Biochemist: The target is a DUF4258 domain-containing protein from Nocardia, with this sequence: MGRGGDGPPGTKVGPAATDADREALIHELQQAGVKFDPDKLVRIGRNADGKIIFLEQGNPRAGLQHVLSHANDFANKGIPENEIADVVMKAVTQGERVGVSGRDRPIYQIMHNGTLIRVAVTVGSNGFIVGANPVS

The starting nanobody is: QVKLQQSGGGLVQPGGSLRLSCAASESIFSIAVLGWYRQAPGNQRELVATIGTRGRAYYADSVKGRFTISRDNAKNTVYLQMNNLEPGDTAVYYCNLAPRGDDYGTIEYWGQGTQVTVSS

Modelled complex:
Amino acid sequence: MGRGGDGPPGTKVGPAATDADREALIHELQQAGVKFDPDKLVRIGRNADGKIIFLEQGNPRAGLQHVLSHANDFANKGIPENEIADVVMKAVTQGERVGVSGRDRPIYQIMHNGTLIRVAVTVGSNGFIVGANPVS
Amino acid sequence: QVKLQQSGGGLVQPGGSLRLSCAASESIFSIAVLGWYRQAPGNQRELVATIGTRGRAYYADSVKGRFTISRDNAKNTVYLQMNNLEPGDTAVYYCNLAPRGDDYGTIEYWGQGTQVTVSS
Repeated sequence: MGRGGDGPPGTKVGPAATDADREALIHELQQAGVKFDPDKLVRIGRNADGKIIFLEQGNPRAGLQHVLSHANDFANKGIPENEIADVVMKAVTQGERVGVSGRDRPIYQIMHNGTLIRVAVTVGSNGFIVGANPVS
Repeated sequence: QVKLQQSGGGLVQPGGSLRLSCAASESIFSIAVLGWYRQAPGNQRELVATIGTRGRAYYADSVKGRFTISRDNAKNTVYLQMNNLEPGDTAVYYCNLAPRGDDYGTIEYWGQGTQVTVSS
């Protein structure tokens, strides 16, 4: 039996696993005064430092829409479009930091479907996922 | 540049009601998250309510069940209906407009504030 999320709702490291976890993280983000659109929220989670990280549907320059501009790159790594949001959230919340892409985009390593995958992810100071791309 | 015009505050007795309004001068209202905040003397500004672009609302625990946030995109106006007011609701109320454009969610606009006073 899996015991991920043994702590109170909203304290678990990783992507929110239940509706209760998701709502607790949303409540915490609202109480902190972070501006986000709950109607456009795609994913939310907590990283190892305890910071809430979230992905909005976004626009061409930031968020999921921007991440999907790299959909072919993700597909070449065996990640279909409908899994990209989950892969990015797992990387930034549970991945091992293994480097930096370009000047300042952290690279995270995760196991996805039995394969090690590296994803570079930019997160804004407010927890907003700006962009992500797979790397070698 | 977005300008926010607030109205609707005032003095009210406990148990009374007020409706705050905040009208935006620009059409970017429809892509914005709206909110109401308040600040009592000696306190930090605190969140009262927010409403997403499609109407999903959030309320601080202290006002839940008594206050209702709503938006009218045709009038570029956000409202706060405040019912069953208590002396602890006395504060300056500020509306906030945070457009979800290309700014990564960091740009926001504030109204000038409206005093709400609930007499004891």

Structural biologist: Every structure here is a prediction, and every effect on binding comes from a computed interface score rather than an experiment.

Biochemist: Numbering sequentially along each chain, what does Asp102Gln do in the nanobody's CDR3?

Structural biologist: Asp102 rests against the target's Arg61. The edit outperforms the starting design in silico and is kept. Gln102 only grazes the target's Asn59 and Arg61, so the contacts don't explain the gain.

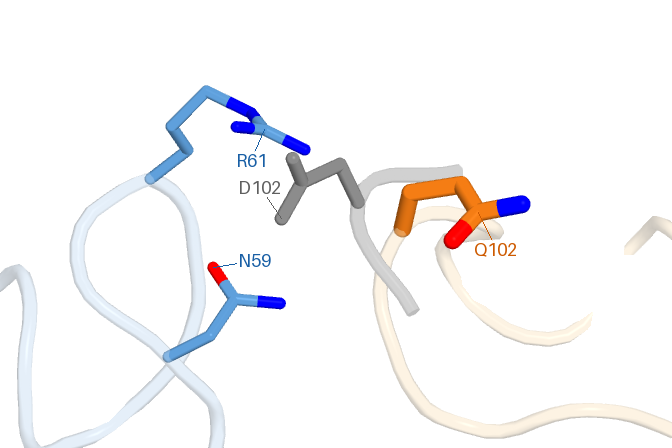
Asp102Gln near the target's Asn59 and Arg61, with the old side chain gray, the new one orange and target residues blue. The close-ups each come from a single predicted structure, whose polar contacts are dashed; the text follows the consensus of the predictions, so the two can differ.

Biochemist: What about Tyr104Val, in the same loop?

Structural biologist: Tyr104 lies against the target's Ala62, Phe128 and Val130. The variant is far inferior by the score to the best design so far. It has no reliable modelled pose, so the cause is uncertain.

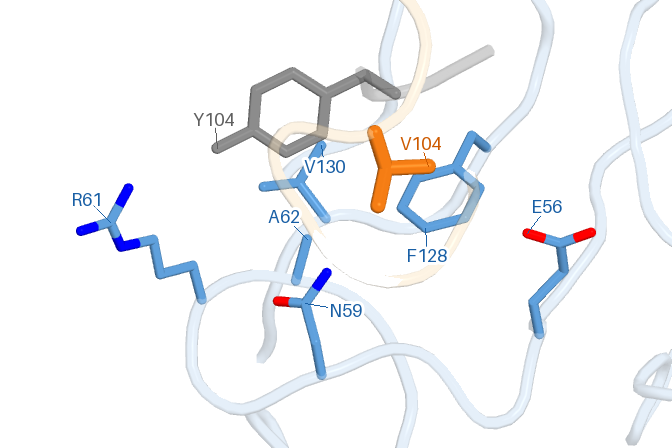
Tyr104Val with the target's Ala62, Phe128 and Val130.

Biochemist: And Gly101Ala/Tyr104Arg?

Structural biologist: Gly101's backbone hydrogen-bonds to the target's Asn59, while Tyr104 covers that hydrophobic patch. Together the edits underperform in silico. Ala101 loses the bond, Arg104 finds no lasting partner, and the nanobody's Thr50 and Tyr58 lose contacts with a target helix. Neither edit can be blamed alone.

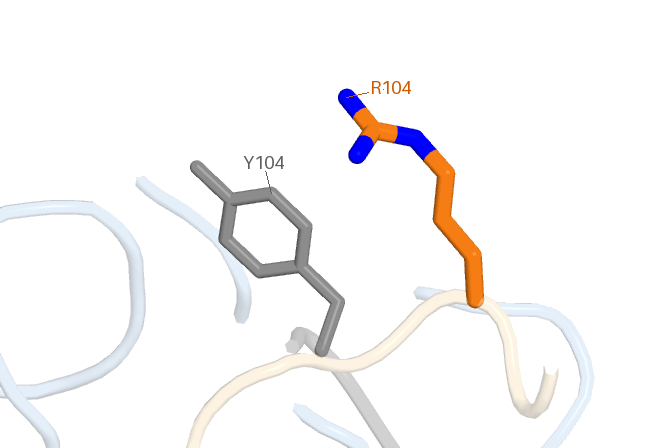
Tyr104Arg, with the old binder overlaid on the new pose and no target residue near enough to draw.

Biochemist: What happens with Thr53Leu in CDR2?

Structural biologist: Thr53 sits against the target's Asp37, hydrogen-bonding to it through the side chain and to Asp37 and Asp39 through the backbone. Leucine underperforms badly in silico. No trustworthy pose emerges, perhaps because leucine has no hydroxyl to offer Asp37.

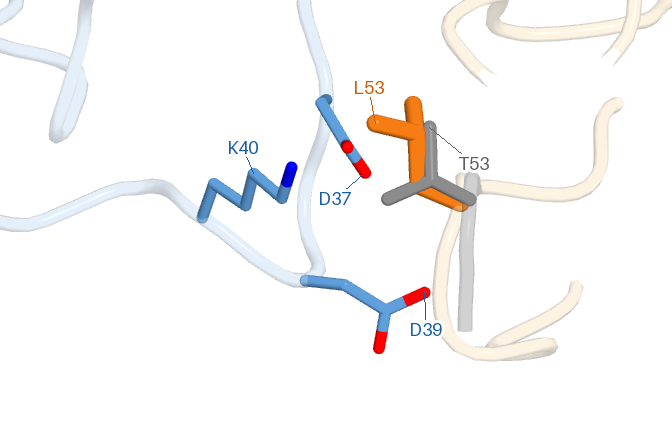
Thr53Leu overlaid on the earlier pose, with the target's Asp37, Asp39 and Lys40.

Biochemist: And the smaller Thr53Ala?

Structural biologist: It replaces the same threonine beside the target's Asp37, and is also far inferior by the score. Again the pose is unreliable. With large and small nonpolar residues both faring poorly, the missing hydroxyl is a likelier cause than size.

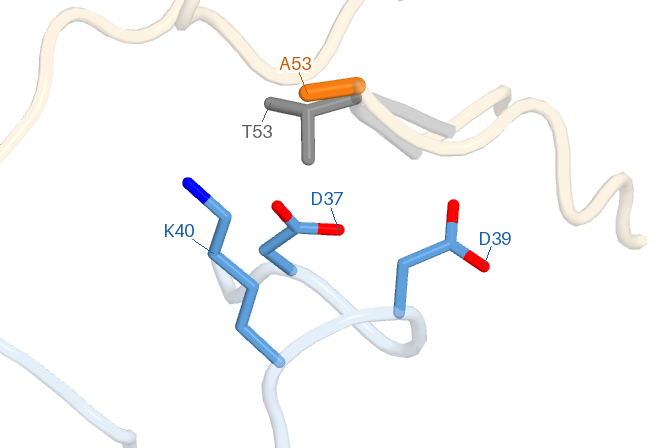
Thr53Ala overlaid on the earlier pose, with the target's Asp37, Asp39 and Lys40.

Biochemist: How does Gly105Asp fare in CDR3?

Structural biologist: Gly105 makes a backbone hydrogen bond to the target's Asn126. The score is essentially unchanged, and glycine stays. Asp105 holds no steady contact, which suggests that bond is dispensable here.

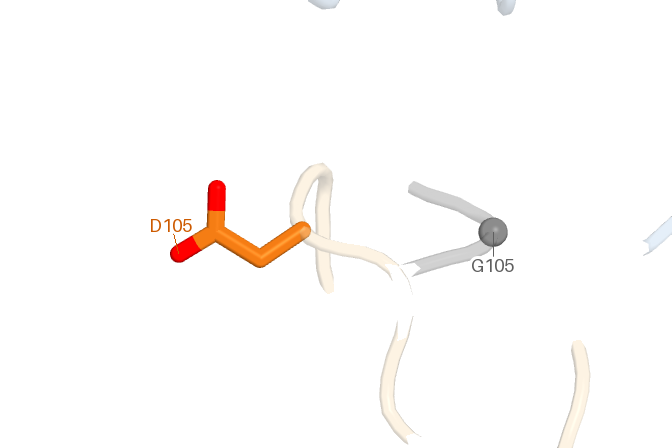
Gly105Asp, with the old binder overlaid on the new pose and no target residue near enough to draw.

Biochemist: The next step is Thr50Tyr, in CDR2.

Structural biologist: Thr50 hydrogen-bonds to the target's Gln30. Tyrosine is inferior by the score. It gives up that bond, reaching instead to the target's Phe36 and Pro38 and bonding to the Phe36 backbone. The ring may be too bulky for a close fit to this loop.

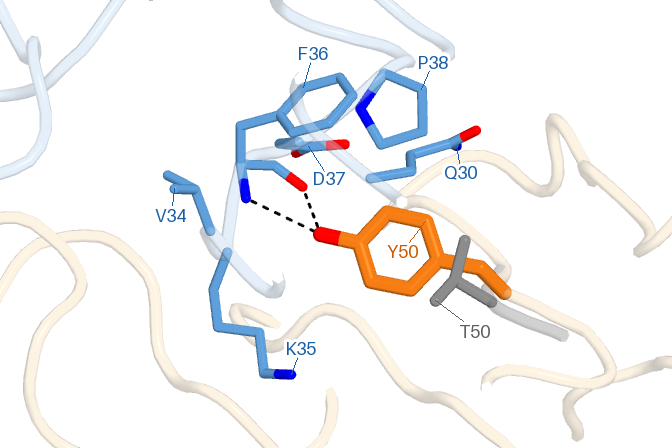
Thr50Tyr with the target's Gln30, Phe36 and Pro38.

Biochemist: What does Tyr104Asp do?

Structural biologist: It removes the ring lying on the target's Ala62, Phe128 and Val130. In silico it outperforms the best design so far, and it is carried forward. Asp104 just skims the target's Gly124 to Asn126, Phe128 and Val130. The nanobody's Thr106 now meets the target's Asn126, while its Thr50 and Tyr58 lose some helix contacts. The ring is evidently not essential, but the contacts don't explain why aspartate helps where valine hurts.

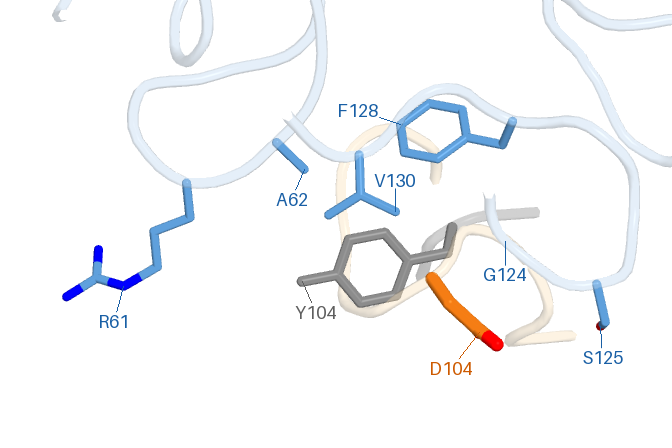
Tyr104Asp with the target's Arg61, Ser125, Phe128 and Val130.

Biochemist: And Gly105Val next door?

Structural biologist: Gly105 still bonds through its backbone to the target's Asn126. This variant underperforms in silico. Val105 leans on the target's Phe128, but the nanobody's Arg100 and Thr106 part from the target's Phe36 and Asn126, respectively. Since aspartate was tolerated earlier, valine's branched side chain may be distorting CDR3.

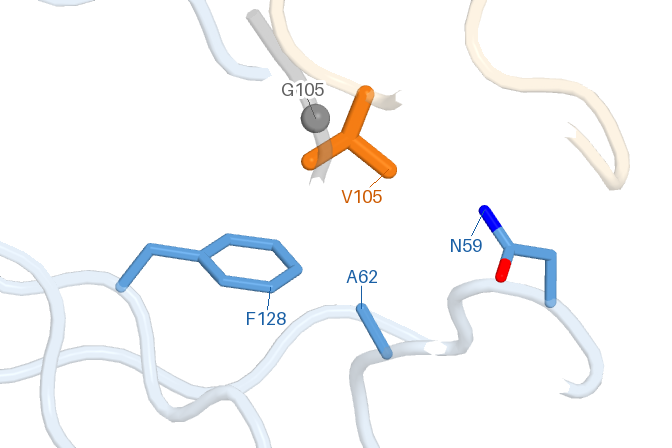
Gly105Val, with the old binder overlaid on the new pose, beside the target's Asn59, Ala62 and Phe128.

Biochemist: What comes of Tyr58Val in CDR2?

Structural biologist: Tyr58 lies along the target's helix at His27 and Gln30. By the score, valine is far inferior. It reaches only Gln30, and although the nanobody's Leu47 and Thr50 also engage that residue, its Arg100 loses the target's Phe36. Valine is probably too short to cover the helix as the ring does.

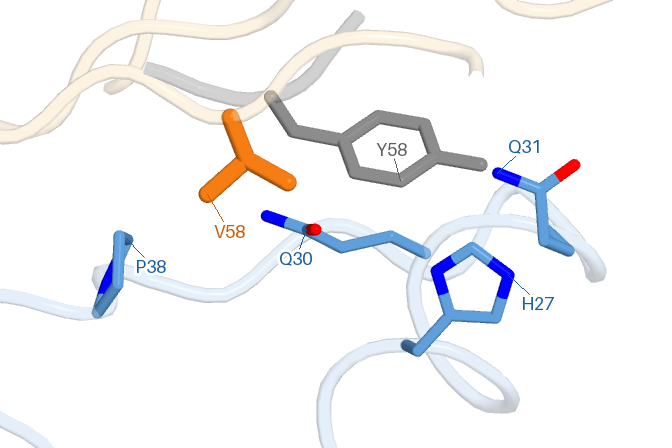
Tyr58Val with the target's His27, Gln30 and Gln31.

Biochemist: How about Asn96Asp/Thr106Leu, both in CDR3?

Structural biologist: Asn96 brushes the target's Lys35, and Thr106 rests on its Asn126. The pair performs about level with the best design so far and isn't kept. Asp96 forms a salt bridge with Lys35, and Leu106 keeps the Asn126 contact. The bridge may add little because the nanobody's Glu108 already pairs with that lysine, though the edits could also offset each other.

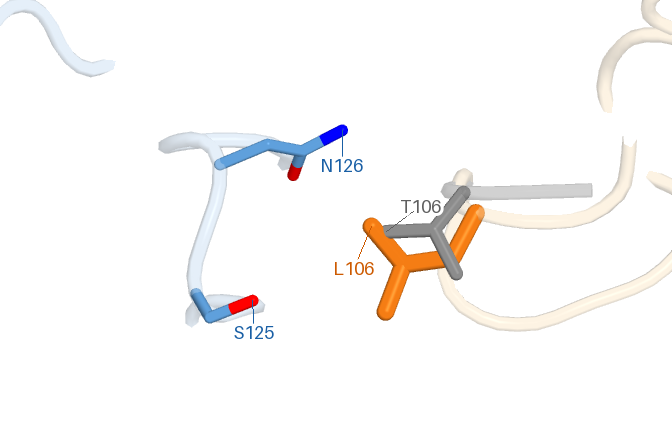
Thr106Leu with the target's Ser125 and Asn126.

Biochemist: And Thr53Ser/Arg54Gln in CDR2?

Structural biologist: Thr53 has its hydrogen bonds to the target's Asp37 and Asp39, while Arg54 lies against Asp39 and bonds to it through the backbone. This combination is superior by the score and becomes the best design so far. Ser53 retains the hydrogen bonds, supporting the case for a hydroxyl, and Gln54 retains arginine's contacts. Glutamine also removes a positive charge that sat near the target's Lys40 in the starting design. That may ease repulsion, but neither edit is tested alone.

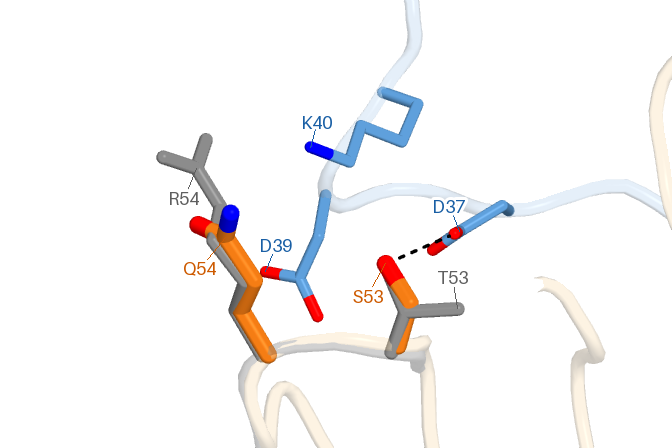
Thr53Ser/Arg54Gln with the target's Asp37, Asp39 and Lys40.

Biochemist: What does the neighbouring Gly52Tyr do?

Structural biologist: Gly52 makes only glancing contact with the target's Asp37, Pro38 and Asp39. The edit underperforms in silico. Tyr52 hydrogen-bonds to the target's Gln30 and presses against Asp37 and Pro38. However, the nanobody's Ser53 and Gly55 lose their backbone bonds to Asp39, and its Arg56 leaves the target's Ile26. The ring seems to wedge the loops apart.

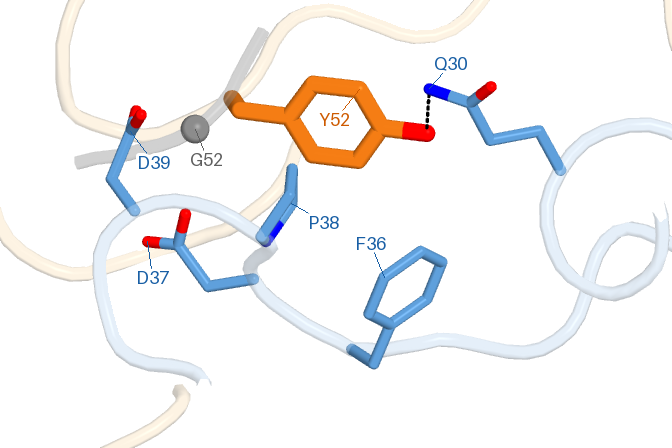
Gly52Tyr with the target's Gln30, Asp37, Pro38 and Asp39.

Biochemist: What about Val33Gln, in CDR1?

Structural biologist: Val33 nestles against the target's Phe36 and Asp37. Glutamine underperforms by a wide margin in silico. It touches Phe36 and bonds to its backbone, but loses Asp37. New contacts from the nanobody's Arg100 to Asp37, and a salt bridge from its Asp103 to the target's Arg61, don't compensate. A compact nonpolar residue probably fits this spot better.

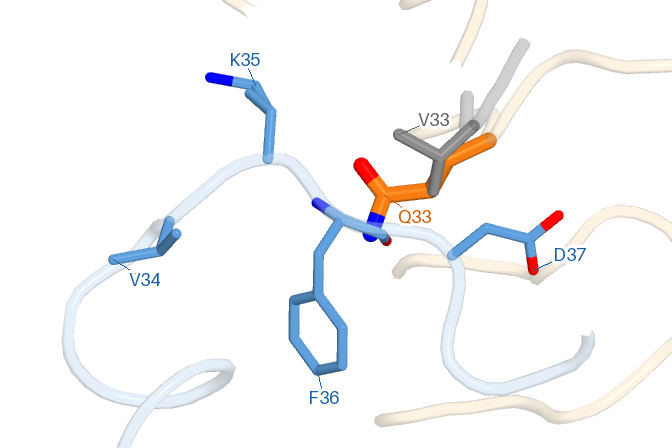
Val33Gln with the target's Lys35, Phe36 and Asp37.

Biochemist: And Gln102Ala in CDR3?

Structural biologist: Gln102 now only brushes the target's Asn59. Alanine comes out inferior by the score. It gains a backbone hydrogen bond to the target's Arg61, so once again the contacts don't account for the preference for glutamine.

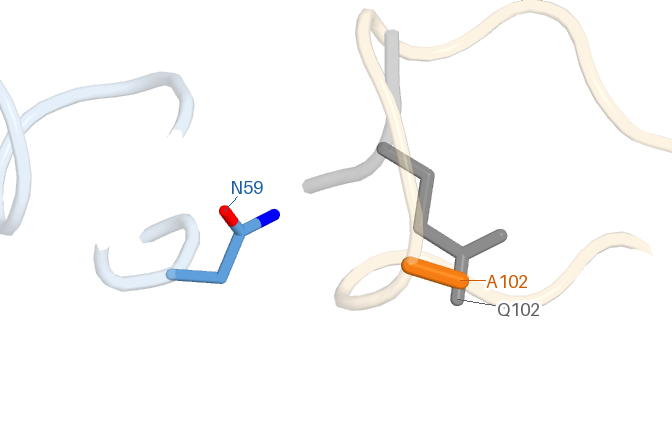
Gln102Ala with the target's Asn59.

Biochemist: What happens with Ala32Leu/Val33Gln in CDR1?

Structural biologist: Ala32 has no persistent target contact, while Val33 sits against the target's Phe36 and Asp37. The pair underperforms in silico, though less severely than Val33Gln alone. Leu32 covers Asp37, which may soften the loss, and Gln33 touches the target's Lys35 and bonds to the Phe36 backbone. The nanobody's Asn96 and Gln102 gain contacts, but its Tyr37, Arg100 and Gly101 lose some with the target's Lys35, Phe36 and Asn59, respectively.

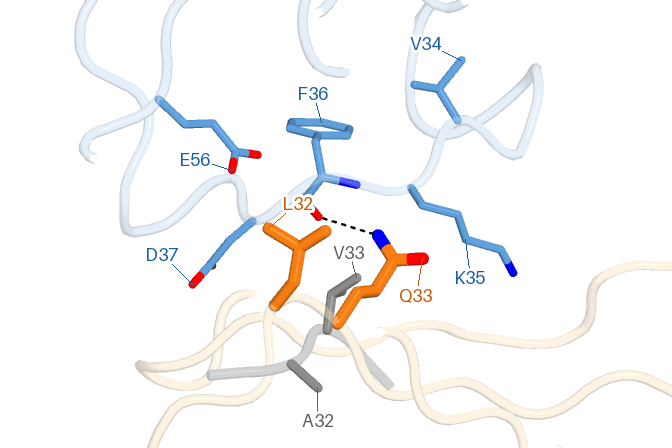
Ala32Leu/Val33Gln with the target's Lys35, Phe36 and Asp37.

Biochemist: Which design is best overall?

Structural biologist: The one carrying Thr53Ser/Arg54Gln/Asp102Gln/Tyr104Asp. It is far superior to the start by the score, and its interface is predicted with confidence. Its sequence is: QVKLQQSGGGLVQPGGSLRLSCAASESIFSIAVLGWYRQAPGNQRELVATIGSQGRAYYADSVKGRFTISRDNAKNTVYLQMNNLEPGDTAVYYCNLAPRGQDDGTIEYWGQGTQVTVSS

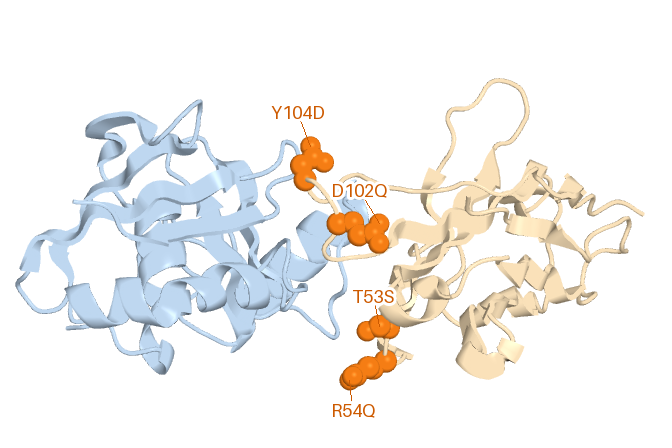
The final complex, with the target pale blue, the binder pale orange and the side chains that differ from the start as orange spheres.

Biochemist: So what does this target want from a binder?

Structural biologist: The predictions favor a close fit to its loop from Lys35 to Asp39. On the nanobody, that means a compact nonpolar residue at 33, a small hydroxyl-bearing one at 53 facing the target's Asp37, and a CDR2 backbone within reach of Asp39. Neutral glutamine suits 54, at least alongside Ser53, and Tyr58's broad ring suits the target's helix near Gln30.

The nanobody's Tyr37 and Glu108 hold the target's Lys35, while its Arg56 and Arg100 form salt bridges with the target's Glu23 and Glu56, although no step edits those residues. In CDR3 the predictions favor Gln102 and Asp104, for reasons the contacts leave unclear.

They disfavor bulky rings at the nanobody's 50 and 52, leucine or alanine at 53, glutamine at 33, and valine at 58, 104 or 105. Above all, they favor preserving the fit across the interface, since a new contact often comes at the cost of existing ones.